Target, bacterial ribonuclease HII: MVTHLQLGVDEVGRGALCGPVVSAAVVLDGAGMAKLRQGGLRESKQLSPKQRQAWVPRIQALALAWHIAWAEPQEIDTYNILQATLLSMRRAVMAIPLTPDICLVDGCHAIPDLPYPQRAVIQGDATEISIAAASILAKVWRDEYLCQLAPAYPVYNLACNKGYGTLNHRLALQRYGPSSIHRLSFRPCQLSQTKLP

Starting binder, a 77-residue minibinder: MNQERRFKEQLKRFKEALKNAEGDNSELQKRLFRKYEQLKSIYDRYFKKIKDKEIKELFKEVSEKIEEKKKRAEKNQ

In silico complex, binder last:
């Protein structure tokens, strides 16, 4: 029988102008968390892209289970970004083939209809090793996904900005309008559909 | 929630996903093989010694189907 399983869940891409919001769930026992902590695992935004990529196989080897899930731009437009984020988190958690003793959810909102004990942890990717692990998996996955999409949408510079609203991305929206992978409900995308005379 | 019940549910879902994944989509096959490795690791660590006949039968069925898919992939290389 497994003992003391902690599930961490985090999302990435909530603030991007295009592409999915992506969540990861990572299940660790005490030994796995200790090894990640001893190895120096820390929140993804303090790591270089190369450091984040190097952590992925280490996290996957120490995790008992993990899963990546997402919500598409159309789902974000249909529900709103908060609800789409929670949906992507629920998708990631519910695909895990183990029952965690506790789910630690980054942020301030609980995941709806989860059949497990859970706790929202503000800035949990900075304080909880399981959330930090999930953050890295989600970040690396989403970054690679946007790089793979970039050739199909060359004017938006997605390989560099990962869908976020850099100056060049906003200028491209003003010039070319939003693409099929843009979040049409987001204000910069709405404004680019109404060109000035 | 009971760990055995949860694992059985996930094995049943995976078995169904294997049935529905007929064909040669290489990205889908890679995802299935990775998922199987997670299930196998969990099974070997926590469920192999447990006297639950249904888990053993489900895992055997899943393992056999995965081996068939691996053999087909090797022949098509």
């Amino acid at each position: 029988m497994v003992t003391h399983l902690q599930l961490g869940v985090d999302e990435v891409g909530r603030g991007a102008l295009c592409g999915p919001v992506v969540s990861a769930a990572v299940v660790l026992d005490g030994a796995g968390m200790a090894k990640l902590r001893q190895g120096g695992l820390r929140e993804s935004k303090q790591l270089s892209p190369k450091q984040r990529q190097a952590w992925v196989p280490r996290i996957q080897a120490l995790a008992l289970a993990w899963h990546i899930a997402w919500a598409e731009p159309q789902e974000i437009d249909t529900y709103n970004i908060l609800q789409a984020t929670l949906l992507s988190m629920r998708r990631a958690v519910m695909a895990i083939p183990l029952t965690p003793d506790i789910c630690l959810v980054d942020g301030c909102h609980a995941i709806p209809d989860l059949p497990y004990p859970q706790r929202a942890v503000i800035q949990g990717d900075a304080t909880e090793i399981s959330i930090a692990a999930a953050s890295i998996l989600a970040k690396v996955w989403r970054d690679e996904y946007l790089c793979q999409l970039a050739p199909a949408y060359p004017v938006y510079n997605l390989a560099c900005n990962k869908g976020y609203g850099t100056l060049n991305h906003r200028l491209a929206l003003q010039r070319y309008g939003p693409s099929s992978i843009h979040r049409l409900s987001f204000r910069p995308c709405q404004l680019s559909q109404t060109k000035l005379p | 929630m009971n760990q055995e019940r949860r694992f059985k549910e996930q094995l049943k879902r995976f078995k169904e996903a294997l049935k529905n994944a007929e064909g040669d989509n290489s990205e889908l096959q890679k995802r299935l093989f990775r998922k199987y490795e997670q299930l196998k690791s969990i099974y070997d660590r926590y469920f192999k010694k447990i006297k639950d006949k249904e888990i053993k039968e489900l895992f055997k069925e899943v393992s056999e189907k995965i081996e068939e898919k691996k053999k087909r992939a090797e022949k098509n290389q």

The starting binder rests its first two helices against the target's Leu64–Trp66 strand and Met94–Thr99 segment, where a helix runs into a loop. This site offers nonpolar side chains, notably Pro97 and Leu98, alongside backbone groups available for hydrogen bonds. All structures and binding effects here come from computation, not experiment. Each variant is built on, and compared with, the best design so far, called the template.

## Variant 1: Arg45→Lys

Arg45, on binder helix 2, packs against the target's Leu64. Lysine here is computed to be favorable. It keeps the positive charge but only grazes Leu64, so the contacts do not explain the gain. The mutation enters the template.

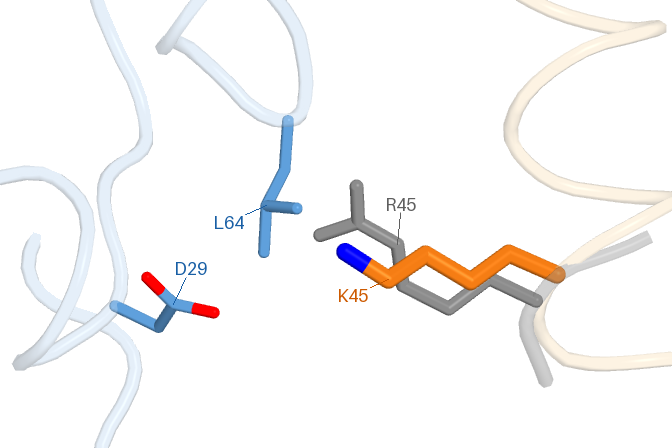
Arg45→Lys near the target's Asp29 and Leu64, with the old side chain gray, the new one orange and target residues blue. Dashes in these pictures mark polar contacts in a single prediction; the text follows the consensus of the predictions, so the two can differ.

## Variant 2: Gln3→Ala + Arg6→Asn

Both positions are on binder helix 1. Gln3 hydrogen-bonds to the target's Thr99 backbone, while Arg6 bonds to Tyr116 and the backbone of Met94 and Ile96.

Predicted affinity decreases sharply, and the template stays. No reliable binding pose emerges. Asparagine is probably too short to replace arginine's hydrogen bonds, though the mutations are not tested separately.

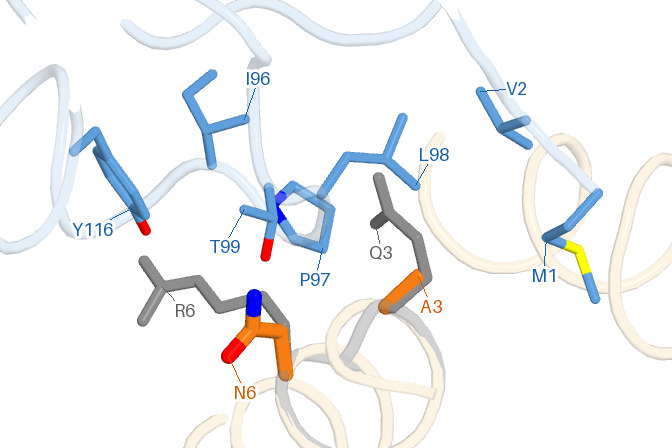
Gln3→Ala + Arg6→Asn, overlaid on the template's pose near the target's Ile96–Thr99 and Tyr116.

## Variant 3: Lys30→Phe

Lys30, on binder helix 2, has no lasting contact with the target. The mutation is predicted to be severely damaging and is dropped. The binder can no longer be placed with confidence, and with no contact to lose at this position, the cause is unclear.

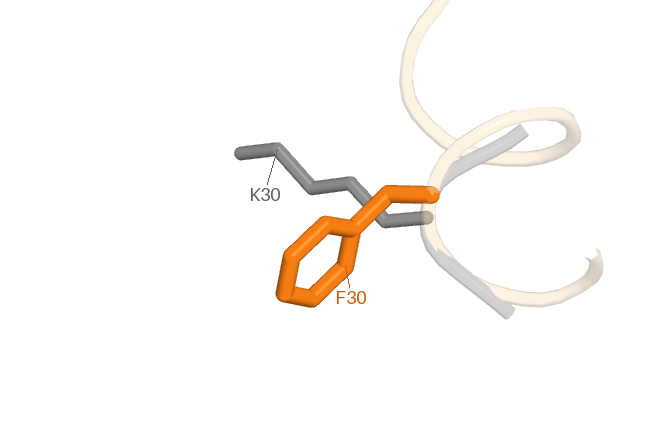
Lys30→Phe, overlaid on the template's pose, with no target residue near enough to draw.

## Variant 4: Lys30→Phe + Ile42→Phe

The same mutation at the noncontacting Lys30 is paired with one farther along binder helix 2, where Ile42 lies against the target's Pro97 and Leu98. This variant is expected to be a stronger binder and becomes the template.

The pose shifts. Phe42 adds the target's Ala65 to its contacts, and Phe30 settles against Trp141, Glu144, Tyr145 and Gln148 on a target helix. The binder's Glu27 reaches Tyr145, while Gln3 trades Thr99 for Leu98. Given variant 3, the larger residue at 42 plausibly supports a pose in which Phe30 finds aromatic partners.

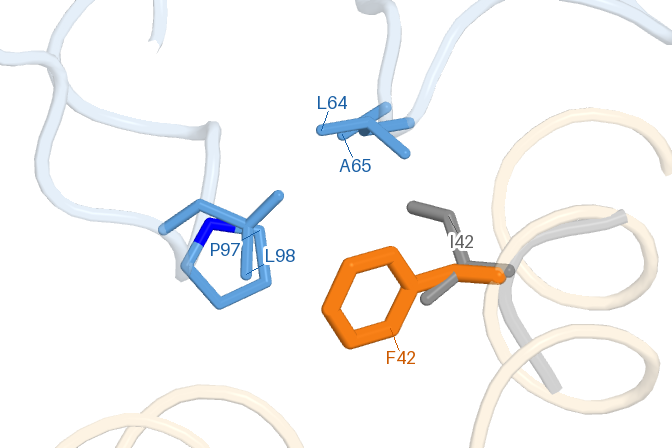
Ile42→Phe beside the target's Leu64, Ala65, Pro97 and Leu98, with the earlier binder overlaid on the new pose.

## Variant 5: Glu37→Tyr

Glu37, on binder helix 2, only brushes the target's Trp66. Tyrosine is computed to be strongly unfavorable, so glutamate stays. The model gives no dependable pose. A bulky, rigid ring may fit poorly here, but the slight original contact offers little evidence.

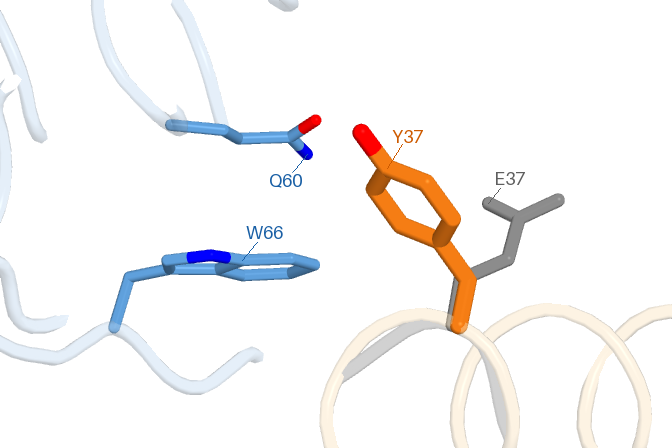
Glu37→Tyr, overlaid on the template's pose near the target's Gln60 and Trp66.

## Variant 6: Lys35→Val

From binder helix 2, Lys35 hydrogen-bonds to the target's His67. With valine, predicted affinity falls steeply, and the mutation is discarded. The binding pose becomes uncertain. Valine lacks lysine's reach and polar tip and is less suited to a helix, any of which could contribute.

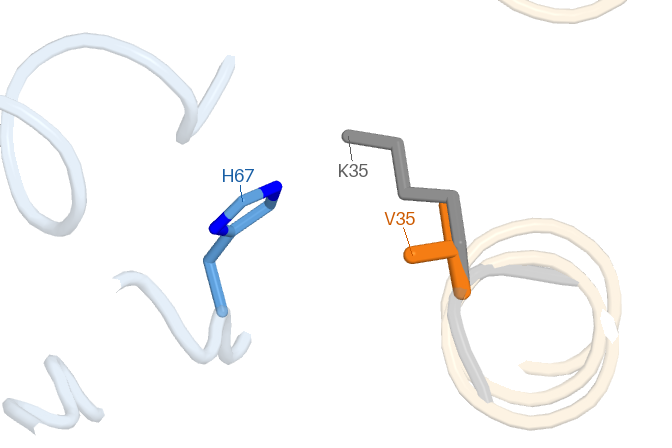
Lys35→Val, overlaid on the template's pose beside the target's His67.

## Variant 7: Arg34→Ser

Arg34, on binder helix 2, packs against the target's Trp141 and forms a salt bridge with Glu144. Serine is predicted to be advantageous and is carried forward.

The salt bridge goes, but Ser34 both touches and hydrogen-bonds to Trp141. The binder's Arg31 gives up a hydrogen bond to Tyr145 and gains packing on Trp141, and its Ser26 and Gln38 add contacts with the target's Gln148 and Ile68, respectively. A small side chain may let helix 2 sit more snugly.

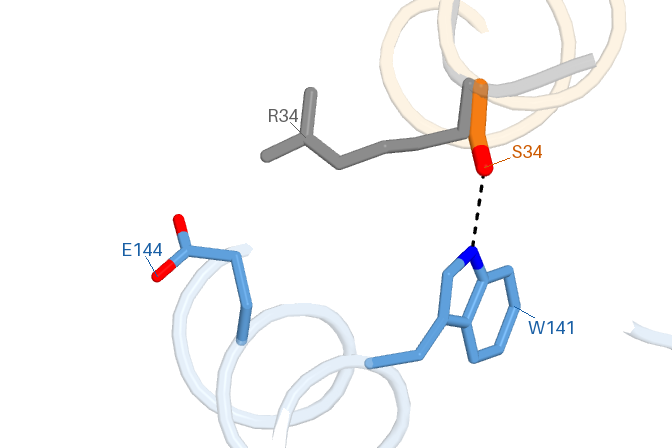
Arg34→Ser beside the target's Trp141 and Glu144.

## Variant 8: Phe42→Ile

This mutation restores the binder's original residue where Phe42 spans the target's Ala65, Pro97 and Leu98. The result is expected to be a weaker binder, so Phe42 remains.

Ile42 touches only Pro97, and although the binder's Tyr46 picks up Leu98, its Lys45 loses a bond to the target's Ala61 backbone. Isoleucine, branched close to the backbone, seems to cover this nonpolar patch less well.

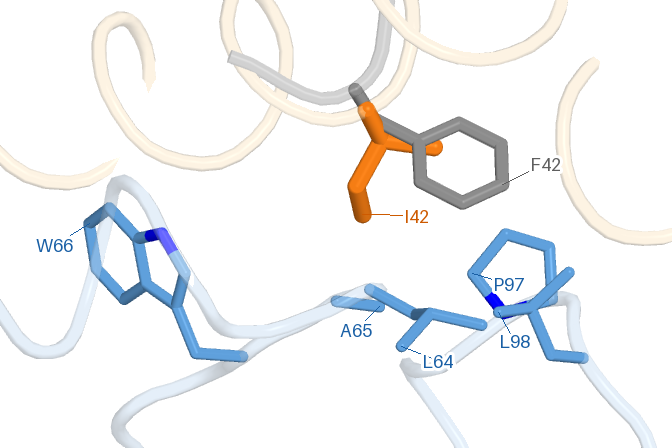
Phe42→Ile among the target's Leu64–Trp66, Pro97 and Leu98.

## Variant 9: Glu27→Pro + Arg31→Lys + Gln38→Ser

All three lie on binder helix 2. Glu27 packs on the target's Tyr145, Gln148 and Leu149. Arg31 lies against Trp70, Trp141 and Tyr145 and forms a salt bridge with Glu72. Gln38 runs along Trp66–Ile68, hydrogen-bonding to His67 and the Ile68 backbone.

Predicted affinity increases, and the template takes all three. Pro27 keeps glutamate's packing partners, and Lys31 keeps arginine's contacts while adding a hydrogen bond to Tyr145. Ser38 still bonds to His67, but its backbone partner is now Trp66. Proline may suit the helix's first turn and serine the close approach to the strand, but no single mutation can be credited.

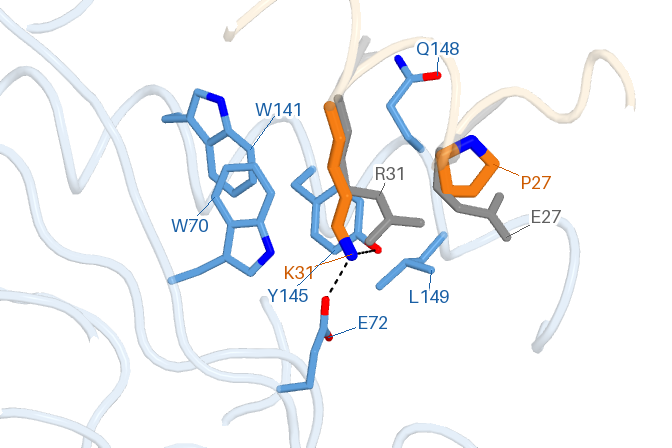
Glu27→Pro and Arg31→Lys with the target's Trp70, Glu72, Trp141, Tyr145, Gln148 and Leu149.

## Variant 10: Gln3→Arg

Gln3, near the start of binder helix 1, rests on the target's Leu98. Arginine is predicted to be tolerated, without a gain that would change the template. It packs on the same leucine, and its charge finds no partner.

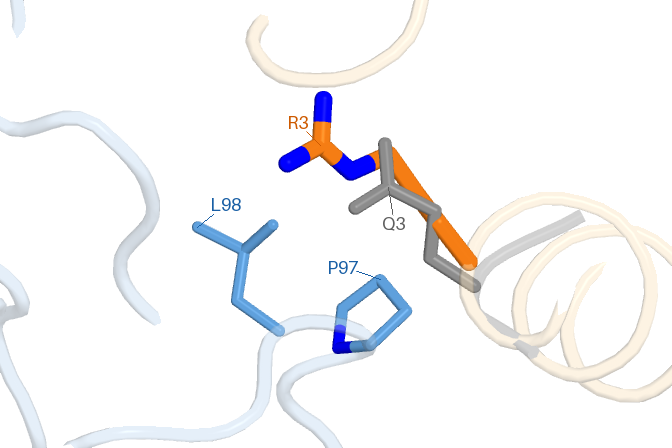
Gln3→Arg near the target's Pro97 and Leu98.

## Variant 11: Gln10→Phe + Ser38→Tyr

Gln10, on binder helix 1, hydrogen-bonds to the target's Ala95 backbone, and the binder's Ser38 bonds to His67 and the Trp66 backbone. The pair is computed to be unfavorable and is not kept.

Phe10 packs on His67 and Ala95, while Tyr38 packs on Trp66 and His67 and bonds to the Ala95 backbone. Serine's bonds to the strand disappear, as does one from the binder's Ser41 to Trp66, although Lys35 gains one to His67. The rings may crowd this polar region, but either could be responsible.

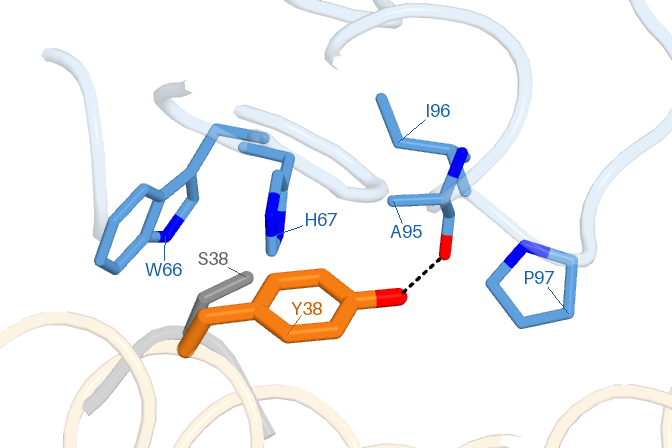
Ser38→Tyr among the target's Trp66, His67 and Ala95–Pro97.

## Variant 12: Glu37→Leu

The binder's Glu37 makes only glancing contact with the target's Trp66. Predicted affinity is essentially unchanged, and the template stands. Leucine hardly touches Trp66 either. The charge appears dispensable, so the result with tyrosine, on an earlier template, may reflect size or shape.

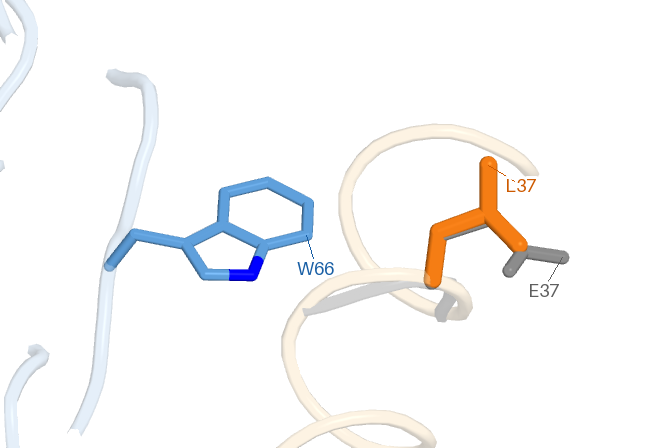
Glu37→Leu beside the target's Trp66.

## Variant 13: Ile66→Val

Ile66, on binder helix 3, makes no steady contact with the target. The mutation is computed to be neutral and is not adopted. Valine also stays clear of the target, as might be expected of a conservative swap outside the interface.

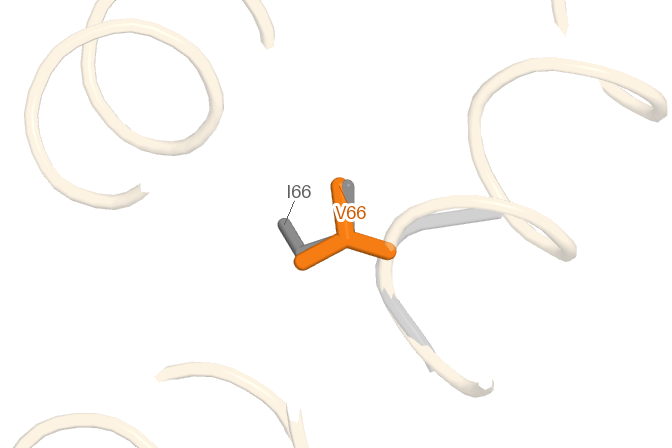
Ile66→Val, with no target residue close enough to show.

## Variant 14: Gln3→Ser + Glu37→Leu + Arg72→Lys

The binder's Gln3 touches the target's Leu98, Glu37 skims Trp66, and Arg72 on helix 3 has no regular partner on the target. Together the mutations are predicted to be tolerated, leaving the template as it is. Ser3 bonds to the Pro97 backbone, Leu37 packs on Trp66, and Lys72 stays out of contact. These peripheral contacts seem to add little.

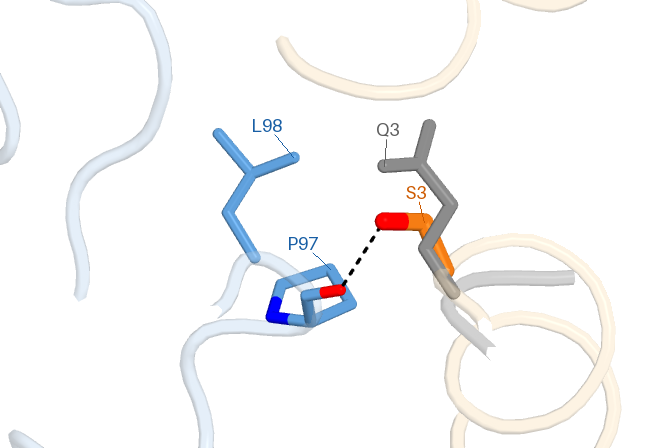
Gln3→Ser near the target's Pro97 and Leu98.

## Variant 15: Gln3→Ser

Here serine alone replaces the binder's Gln3, which packs on the target's Leu98. Binding is expected to be about as strong, and glutamine is retained. Ser3 exchanges that packing for a hydrogen bond to the Pro97 backbone, apparently an even trade.

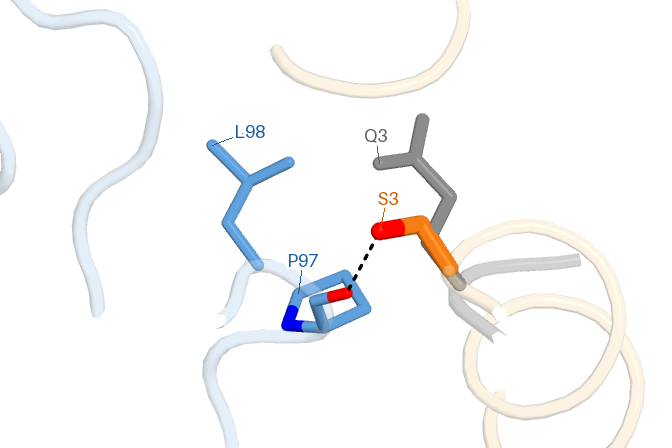
Gln3→Ser beside the target's Pro97 and Leu98.

## Variant 16: Gln3→Ser + Phe14→His

On binder helix 1, Gln3 meets the target's Leu98, while Phe14 has no persistent target contact. Predicted affinity holds level, and neither mutation is taken up. Ser3 again bonds to the Pro97 backbone, and His14 stays off the interface, which probably explains its lack of effect.

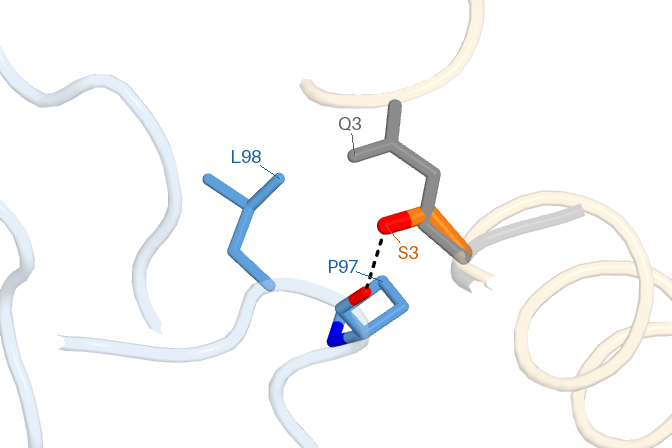
Gln3→Ser with the target's Pro97 and Leu98.

## Variant 17: Phe42→Leu

The binder's Phe42 covers the target's Ala65, Pro97 and Leu98. Leucine is predicted to be tolerated but no better, so the template is unchanged. Leu42 keeps Ala65 and Pro97, and the binder's Tyr46 takes over Leu98. Since isoleucine misses Ala65, reaching that residue may matter more than aromaticity.

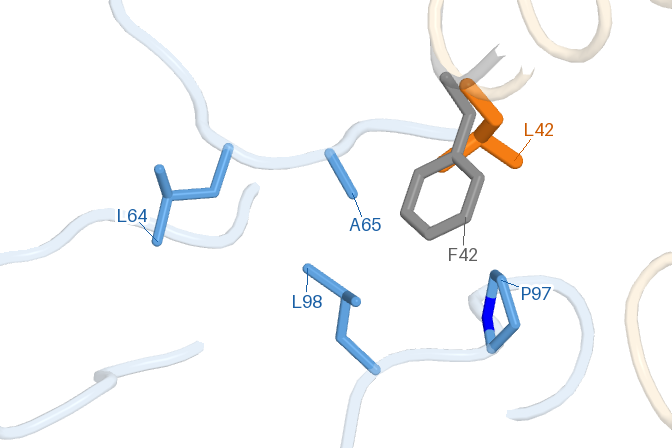
Phe42→Leu among the target's Leu64, Ala65, Pro97 and Leu98.

## The resulting design

Variant 9 is the best overall: MNQERRFKEQLKRFKEALKNAEGDNSPLQFKLFSKYESLKSFYDKYFKKIKDKEIKELFKEVSEKIEEKKKRAEKNQ

It carries Glu27→Pro + Lys30→Phe + Arg31→Lys + Arg34→Ser + Gln38→Ser + Ile42→Phe + Arg45→Lys, all on helix 2. Its interface is modelled with confidence, and it is expected to be a much stronger binder than the starting design.

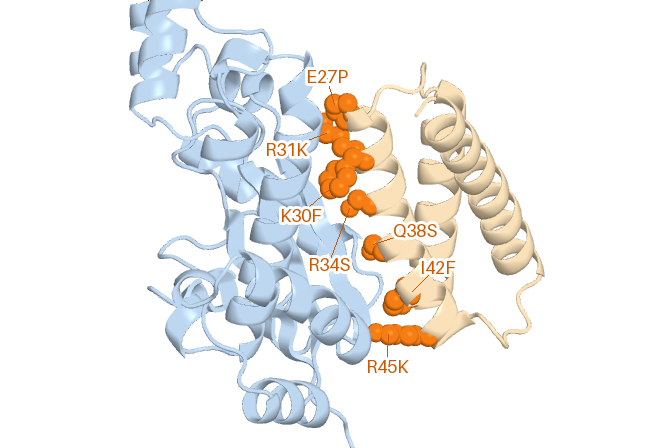
The final complex, with the target pale blue, the binder pale orange and side chains that differ from the start as orange spheres.

## What this target wants

The predictions favor a binder whose helix 2 bridges two nonpolar patches. Phenylalanine or leucine at binder position 42 covers the target's Ala65 and Pro97. Phe30, favorable when introduced with Phe42, lies on Trp141 and Tyr145, flanked by Pro27 and by Lys31, which pairs with the target's Glu72.

Between the patches, the predictions favor small hydrogen-bonding residues, with Ser34 facing the target's Trp141 and Ser38 facing Trp66 and His67. The binder's Lys35, Lys45 and Arg6 appear worth keeping, the last two as long donors that reach target backbone. Binder position 3 accepts several polar residues, and the conservative helix 3 changes make no predicted difference.

The predictions argue against valine at binder position 35, tyrosine at 37, isoleucine at 42, shortening residues 3 and 6 together, and placing aromatic rings at both 10 and 38.